# Substitutions in a minibinder against a DUF5105 domain-containing protein

The target was a DUF5105 domain-containing protein from Eubacteriales.

Target sequence: MRKTKKILAGILTAAMLMSPATAWAGPSITDKVVVVEDSVGKYIVTDKVEESEVFKTIETEDKEMTDLVKEVNEGKKDIKAFTEKLKAQLETITDEKAKDAIEKVIKEVEEKKLEFLTGFMSLEKEKDAEIEKNKNGKYEVTIHVPILVKDLKDVVILYYNKELKCWEIIEPTEVDFEKQTIKFEVEDFSLISVLANTEDVKTAE

Starting minibinder sequence: QEQAEDDANRARGQRYLRSSREALRELKAAGLDPKKVREFQERIEAVESMSPLQQNRFALWVYLDLRALLDAAEAAQ

All structures and effects on binding described here were computationally predicted, and none was measured experimentally.

## Ala30Ile

Ala30, in the binder's first helix, lay against target Ile7 and Leu8. Replacing it with isoleucine left predicted binding about the same, and the starting design was kept. Ile30 retained only Leu8, while binder Leu27 and Leu32 lost target Ile11, so the extra bulk apparently added no useful packing.

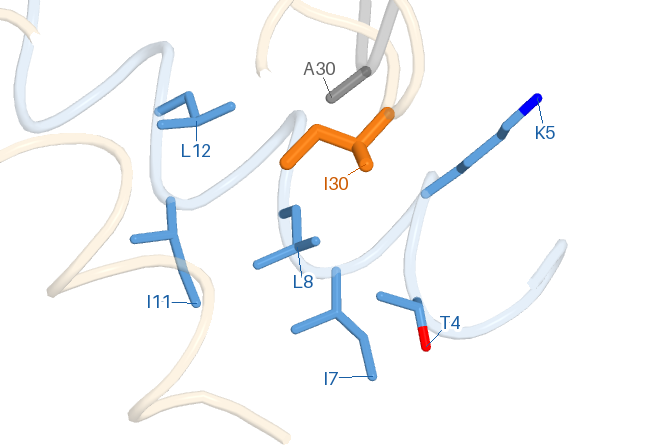
Ala30Ile near target Ile7, Leu8 and Ile11, with the old side chain gray, the new one orange and target residues blue. In every panel, a dashed line is a polar contact in that particular model; some don't hold up in repeat predictions, and the text doesn't count them.

## Gln77Glu

The binder's terminal Gln77 rested against target Lys6. Glutamate was expected neither to help nor to hurt, and was not adopted. It only grazed target Lys3 and Ile7, forming no salt bridge despite the nearby lysines.

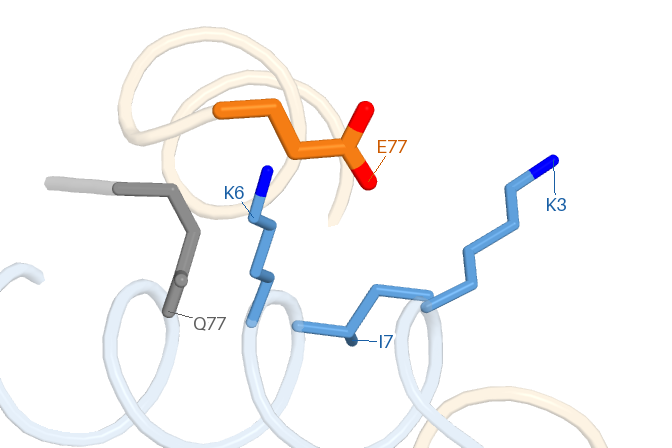
Gln77Glu near target Lys3, Lys6 and Ile7, with the old binder superimposed on the new pose.

## Leu64Val + Ala68Trp + Leu69Met

In the binder's third helix, Leu64 contacted target Ile147, Val149 and Val201. Ala68 lightly touched target Pro146, Val149 and Gln180, and Leu69 brushed target Ala14, Ala15 and Met18. The variant was predicted to bind far worse and was discarded. It could not be placed reliably on the target. Lost leucine packing or crowding by tryptophan was plausible, but neither was isolated.

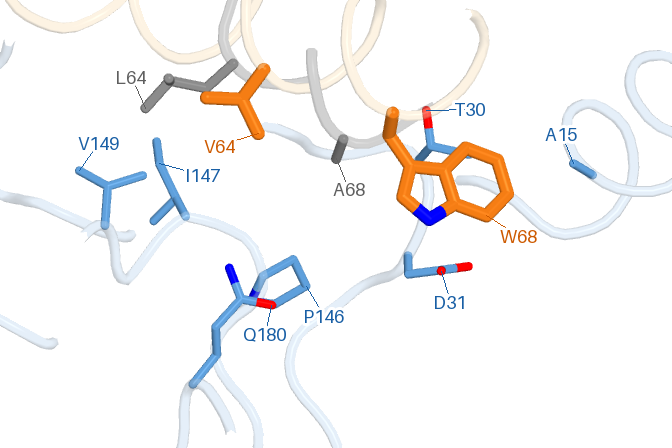
Ala68Trp and Leu64Val with target Pro146, Ile147, Val149 and Gln180.

## Ala30Ser + Trp61Arg + Ala73Val

Trp61, in the third helix, sat among target Ser28, Ile29, Leu117, Thr118 and Ile147 and hydrogen-bonded to the Leu117 backbone. Ala30 touched target Ile7 and Leu8, and Ala73 target Gly10 and Ile11. Predicted binding hardly changed, so the starting design remained. Ser30 and Val73 made no lasting contacts, whereas Arg61 kept Ile147, bonded to the Ile29 backbone and formed a salt bridge with target Asp31. These polar interactions may have offset the lost aromatic packing.

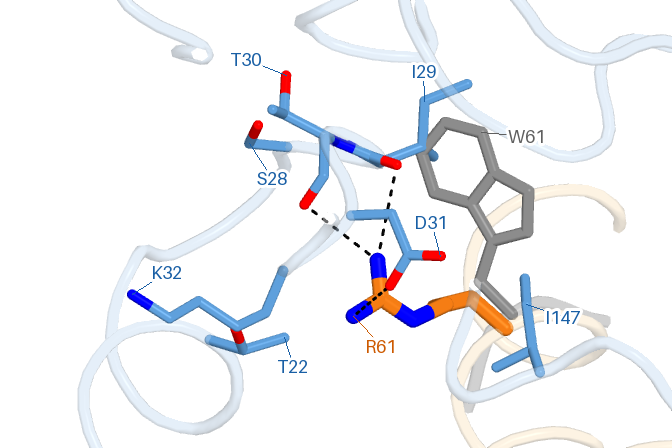
Trp61Arg with target Ser28, Ile29, Asp31 and Ile147.

## Ala72Lys

Ala72, late in the third helix, had only a glancing contact with target Ala14. Lysine was predicted to stabilize the complex greatly, making this the best design so far. Lys72 hydrogen-bonded to target Gln180, and the binder shifted, giving up contacts from Leu27, Ala30 and Leu32 to target Ile7 and Ile11. The long side chain probably favored the new placement by reaching a polar partner inaccessible to alanine.

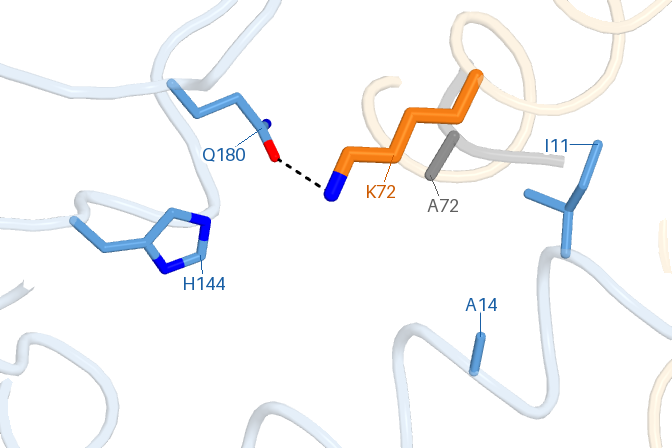
Ala72Lys with target Ala14, His144 and Gln180.

## Trp61Arg + Asp65Leu + Asp71Gln

In the Lys72 design, Trp61 contacted target Ser28, Leu117, Thr118 and Ile147. Along the same helix, Asp65 grazed target Ile29 and Ile147, and Asp71 target Val149. Together the substitutions were expected to help, and all were carried forward. Arg61 preserved the backbone bond to Leu117 and the Thr118 contact, Leu65 settled against target Thr30 and Pro146, and Gln71 lightly touched target Val149 and Lys150. Replacing a carboxylate beside a largely nonpolar patch may have contributed, although no substitution could be credited alone.

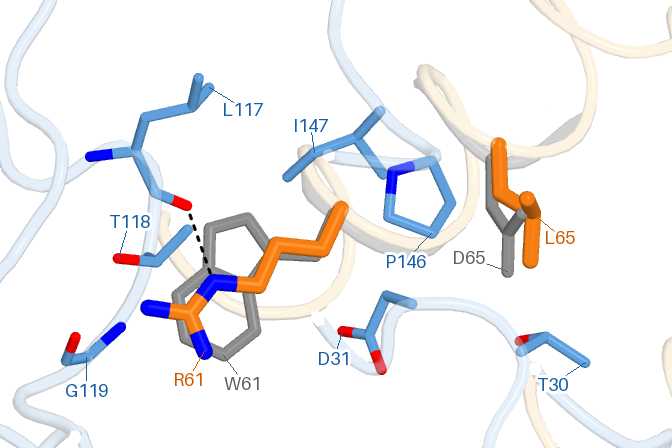
Trp61Arg and Asp65Leu with target Thr30, Leu117, Thr118 and Pro146.

## Arg67Tyr + Gln71Ile + Ala76Val

In the third helix, Arg67 formed a salt bridge with target Asp151 and bonded to the backbone of target Lys202. Gln71 skimmed target Val149 and Lys150, and Ala76 contacted target Ile11. The variant was predicted to bind about as well and was set aside. Tyr67 hydrogen-bonded to Asp151 and joined Ile71 against Val149, while Val76 had no persistent partner. The new contacts seemingly balanced those lost.

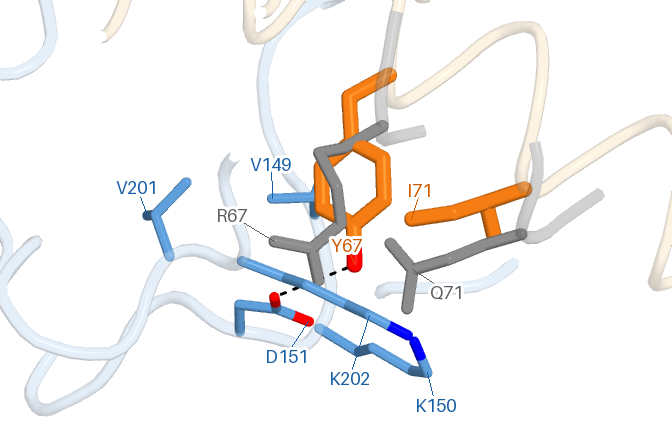
Arg67Tyr and Gln71Ile with target Val149, Lys150 and Asp151.

## Ala29Asn + Leu65Phe + Gln77Asn

Leu65 lay against target Thr30 and Pro146, while first-helix Ala29 and terminal Gln77 merely brushed target Lys5 and Ile7, respectively. No clear change in stability was predicted, and the best design so far stood. The pose shifted, but Phe65 kept both partners and neither asparagine engaged appreciably. The patch therefore seemed to accept either large hydrophobic side chain.

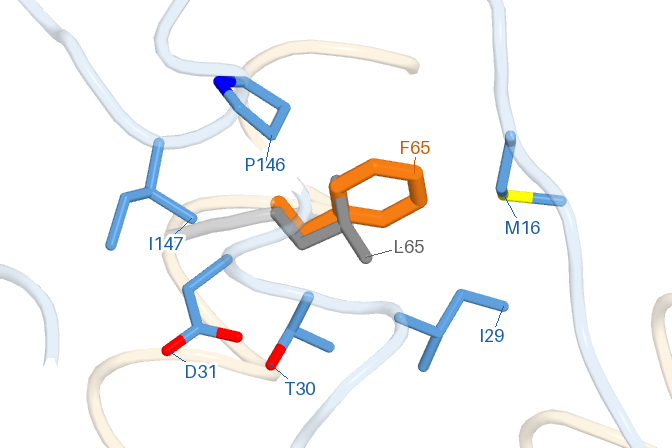
Leu65Phe with target Thr30, Pro146 and Ile147.

## Tyr63Thr + Arg67Val

Tyr63, in the third helix, lay along target Val201, Lys202 and Thr203. Both it and Arg67 bonded to the Lys202 backbone, and Arg67 also paired with target Asp151. The substitutions were predicted to destabilize the complex and were dropped. In a shifted pose, Thr63 only grazed Val201 and Lys202, and Val67 target Val149. These short side chains probably could not span the gap to the former polar partners.

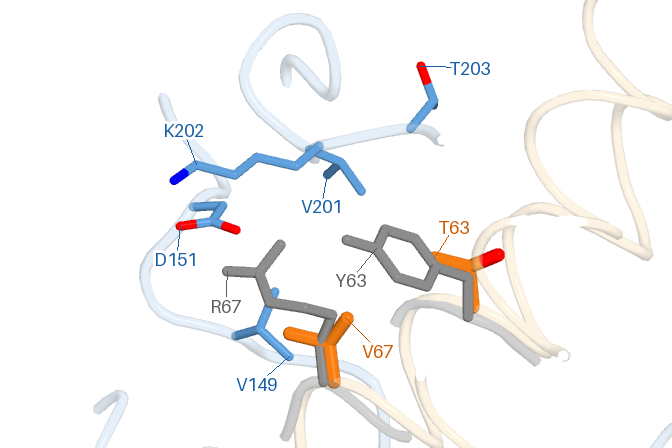
Tyr63Thr and Arg67Val with target Asp151, Val201, Lys202 and Thr203.

## Ala30Ile + Phe58Leu

Ala30 touched target Leu8, and third-helix Phe58 covered target Glu74 and Gly75. This pair was expected to hurt and was not kept. Ile30 brushed target Leu8 and Leu12, and Leu58 retained only slight contact with Glu74. Because Ala30Ile had been neutral in the starting design, loss of the ring was the likelier cause.

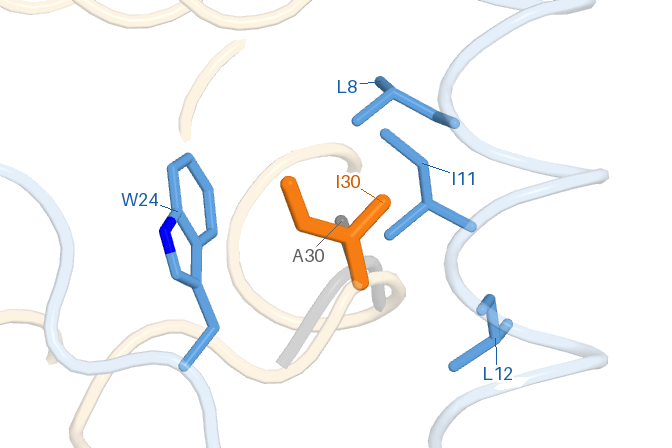
Ala30Ile near target Leu8 and Leu12, with the old binder superimposed on the new pose.

## Phe58His

Here Phe58, the partner of target Glu74 and Gly75, was changed alone. With histidine the design was predicted to bind worse, so phenylalanine stayed. His58 touched both residues only lightly, suggesting that a smaller, more polar ring covered the backbone around this glycine less well.

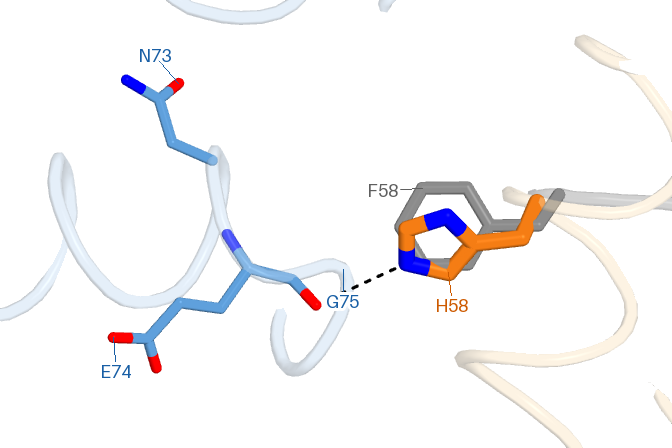
Phe58His with target Asn73, Glu74 and Gly75.

## Ala30Ser + Leu69Met + Ala73Val

Binder Ala30 and Ala73 both contacted target Leu8, whereas Leu69 had no regular partner. Predicted binding was essentially unaltered, and the variant was not retained. None of the new residues engaged the target consistently, which suggested that the Leu8 contacts were dispensable.

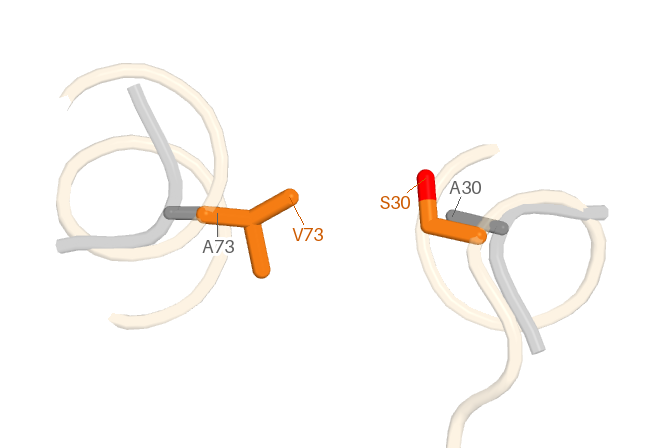
Ala30Ser and Ala73Val, with the old binder superimposed on the new pose and no target residue near enough to draw.

## Glu5Ile

Glu5, early in the first helix, formed a salt bridge with target Lys80. Isoleucine was expected to make little difference and was not adopted. It had no lasting target contact, so the bridge probably contributed little, as is common for exposed ion pairs.

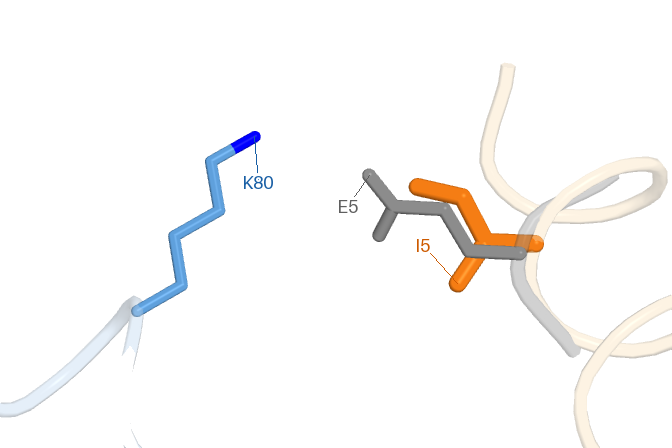
Glu5Ile with target Lys80.

## Glu5Asp + Leu65Val

Binder Glu5 paired with target Lys80, and Leu65 met target Thr30 and Pro146. Shortening both was predicted to destabilize the complex, and the variant was rejected. Asp5 lost the bridge, and Val65 only skimmed target Thr30, Pro146 and Ile147. Since losing the bridge had been tolerated in Glu5Ile, valine's limited reach was the more likely explanation.

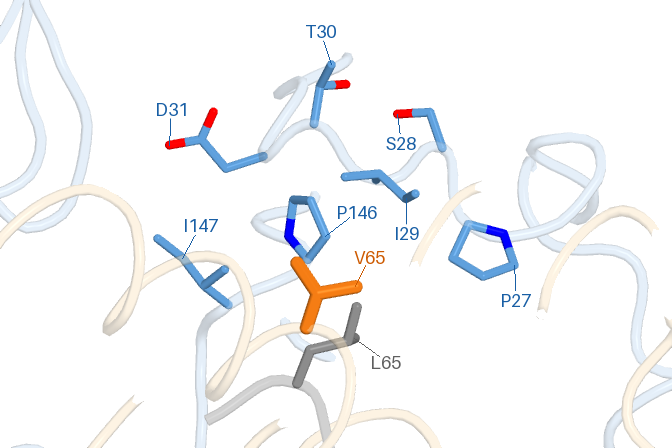
Leu65Val with target Thr30, Pro146 and Ile147.

## Leu60Thr + Leu64Ile

In the third helix, Leu60 rested on target Thr198, and Leu64 on target Ile147 and Val201. The combination was expected to hurt severely and was discarded. Thr60 lost regular contact, while Ile64 kept both partners and added target Val149. The contacts did not fully explain so large an effect; two β-branched residues, which suit helices less well than leucine, may have contributed.

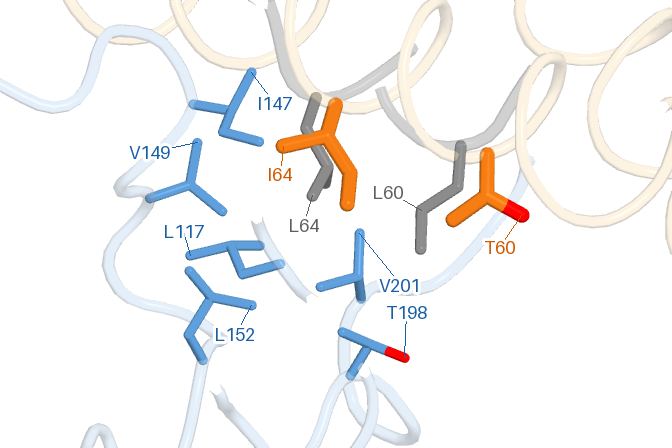
Leu64Ile and Leu60Thr with target Ile147, Val149, Thr198 and Val201.

## Leu60Arg + Arg67Leu

Binder Leu60 touched target Thr198, while Arg67 held target Asp151 and the Lys202 backbone. The variant was predicted to bind better and became the best design so far. Arg60 kept Thr198, reached target Glu115 and hydrogen-bonded to the backbone of target Phe116. Leu67 lay against target Val149, and binder Gln71 now bonded to target Asp151 and the Lys150 backbone, although Arg61 lost target Leu117 and Thr118. The added reach at position 60 and the rearranged contacts plausibly outweighed the losses, but the two substitutions were not tested separately.

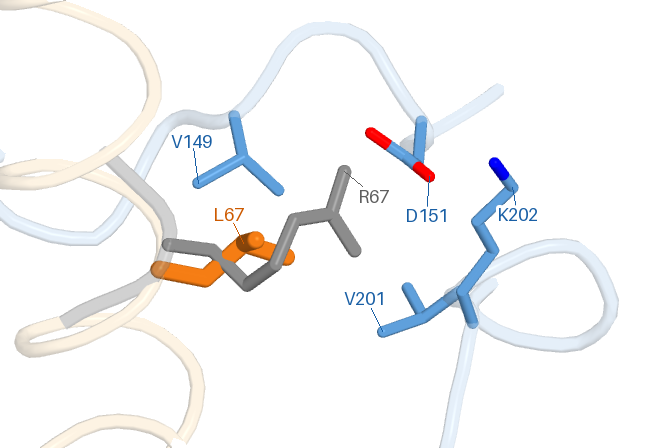
Arg67Leu with target Val149, Asp151, Val201 and Lys202.

## Leu60Arg + Trp61Arg + Asp65Leu + Arg67Leu + Asp71Gln + Ala72Lys

The best design overall carried these six substitutions, all in the third helix, and was predicted to bind far better than the starting design. In its confidently modelled interface, binder Arg43 and Arg61 formed salt bridges with target Asp31, and second-helix Lys36, Glu39 and Phe40 gathered around target Ile29.

Final sequence: QEQAEDDANRARGQRYLRSSREALRELKAAGLDPKKVREFQERIEAVESMSPLQQNRFARRVYLLLLALLQKAEAAQ

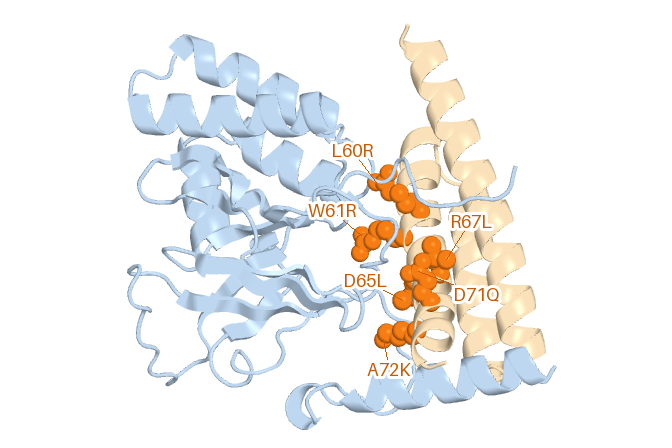
The final complex, with the target pale blue, the binder pale orange and side chains differing from the start as orange spheres.

## What the predictions favored

The predictions favored an interface carried by the binder's third helix. Its packing came from phenylalanine at 58 over target Glu74 and Gly75, tyrosine at 63 along target Val201 to Thr203, leucine at 64 against target Ile147 and Val201, and leucine or phenylalanine at 65 against target Thr30 and Pro146.

Long polar side chains complemented this packing. Lysine at 72, reaching target Gln180, was the only gain traced to a single substitution. Arginine at 60 was favored together with leucine at 67, and arginine at 61 and glutamine at 71 together with leucine at 65.

The predictions argued against leucine or histidine at 58, and against β-branched residues at 60, 63, 64, 65 and 67, although the latter were tested only in combinations. Substitutions at peripheral binder positions 5, 29, 30, 73, 76 and 77 offered no predicted gain.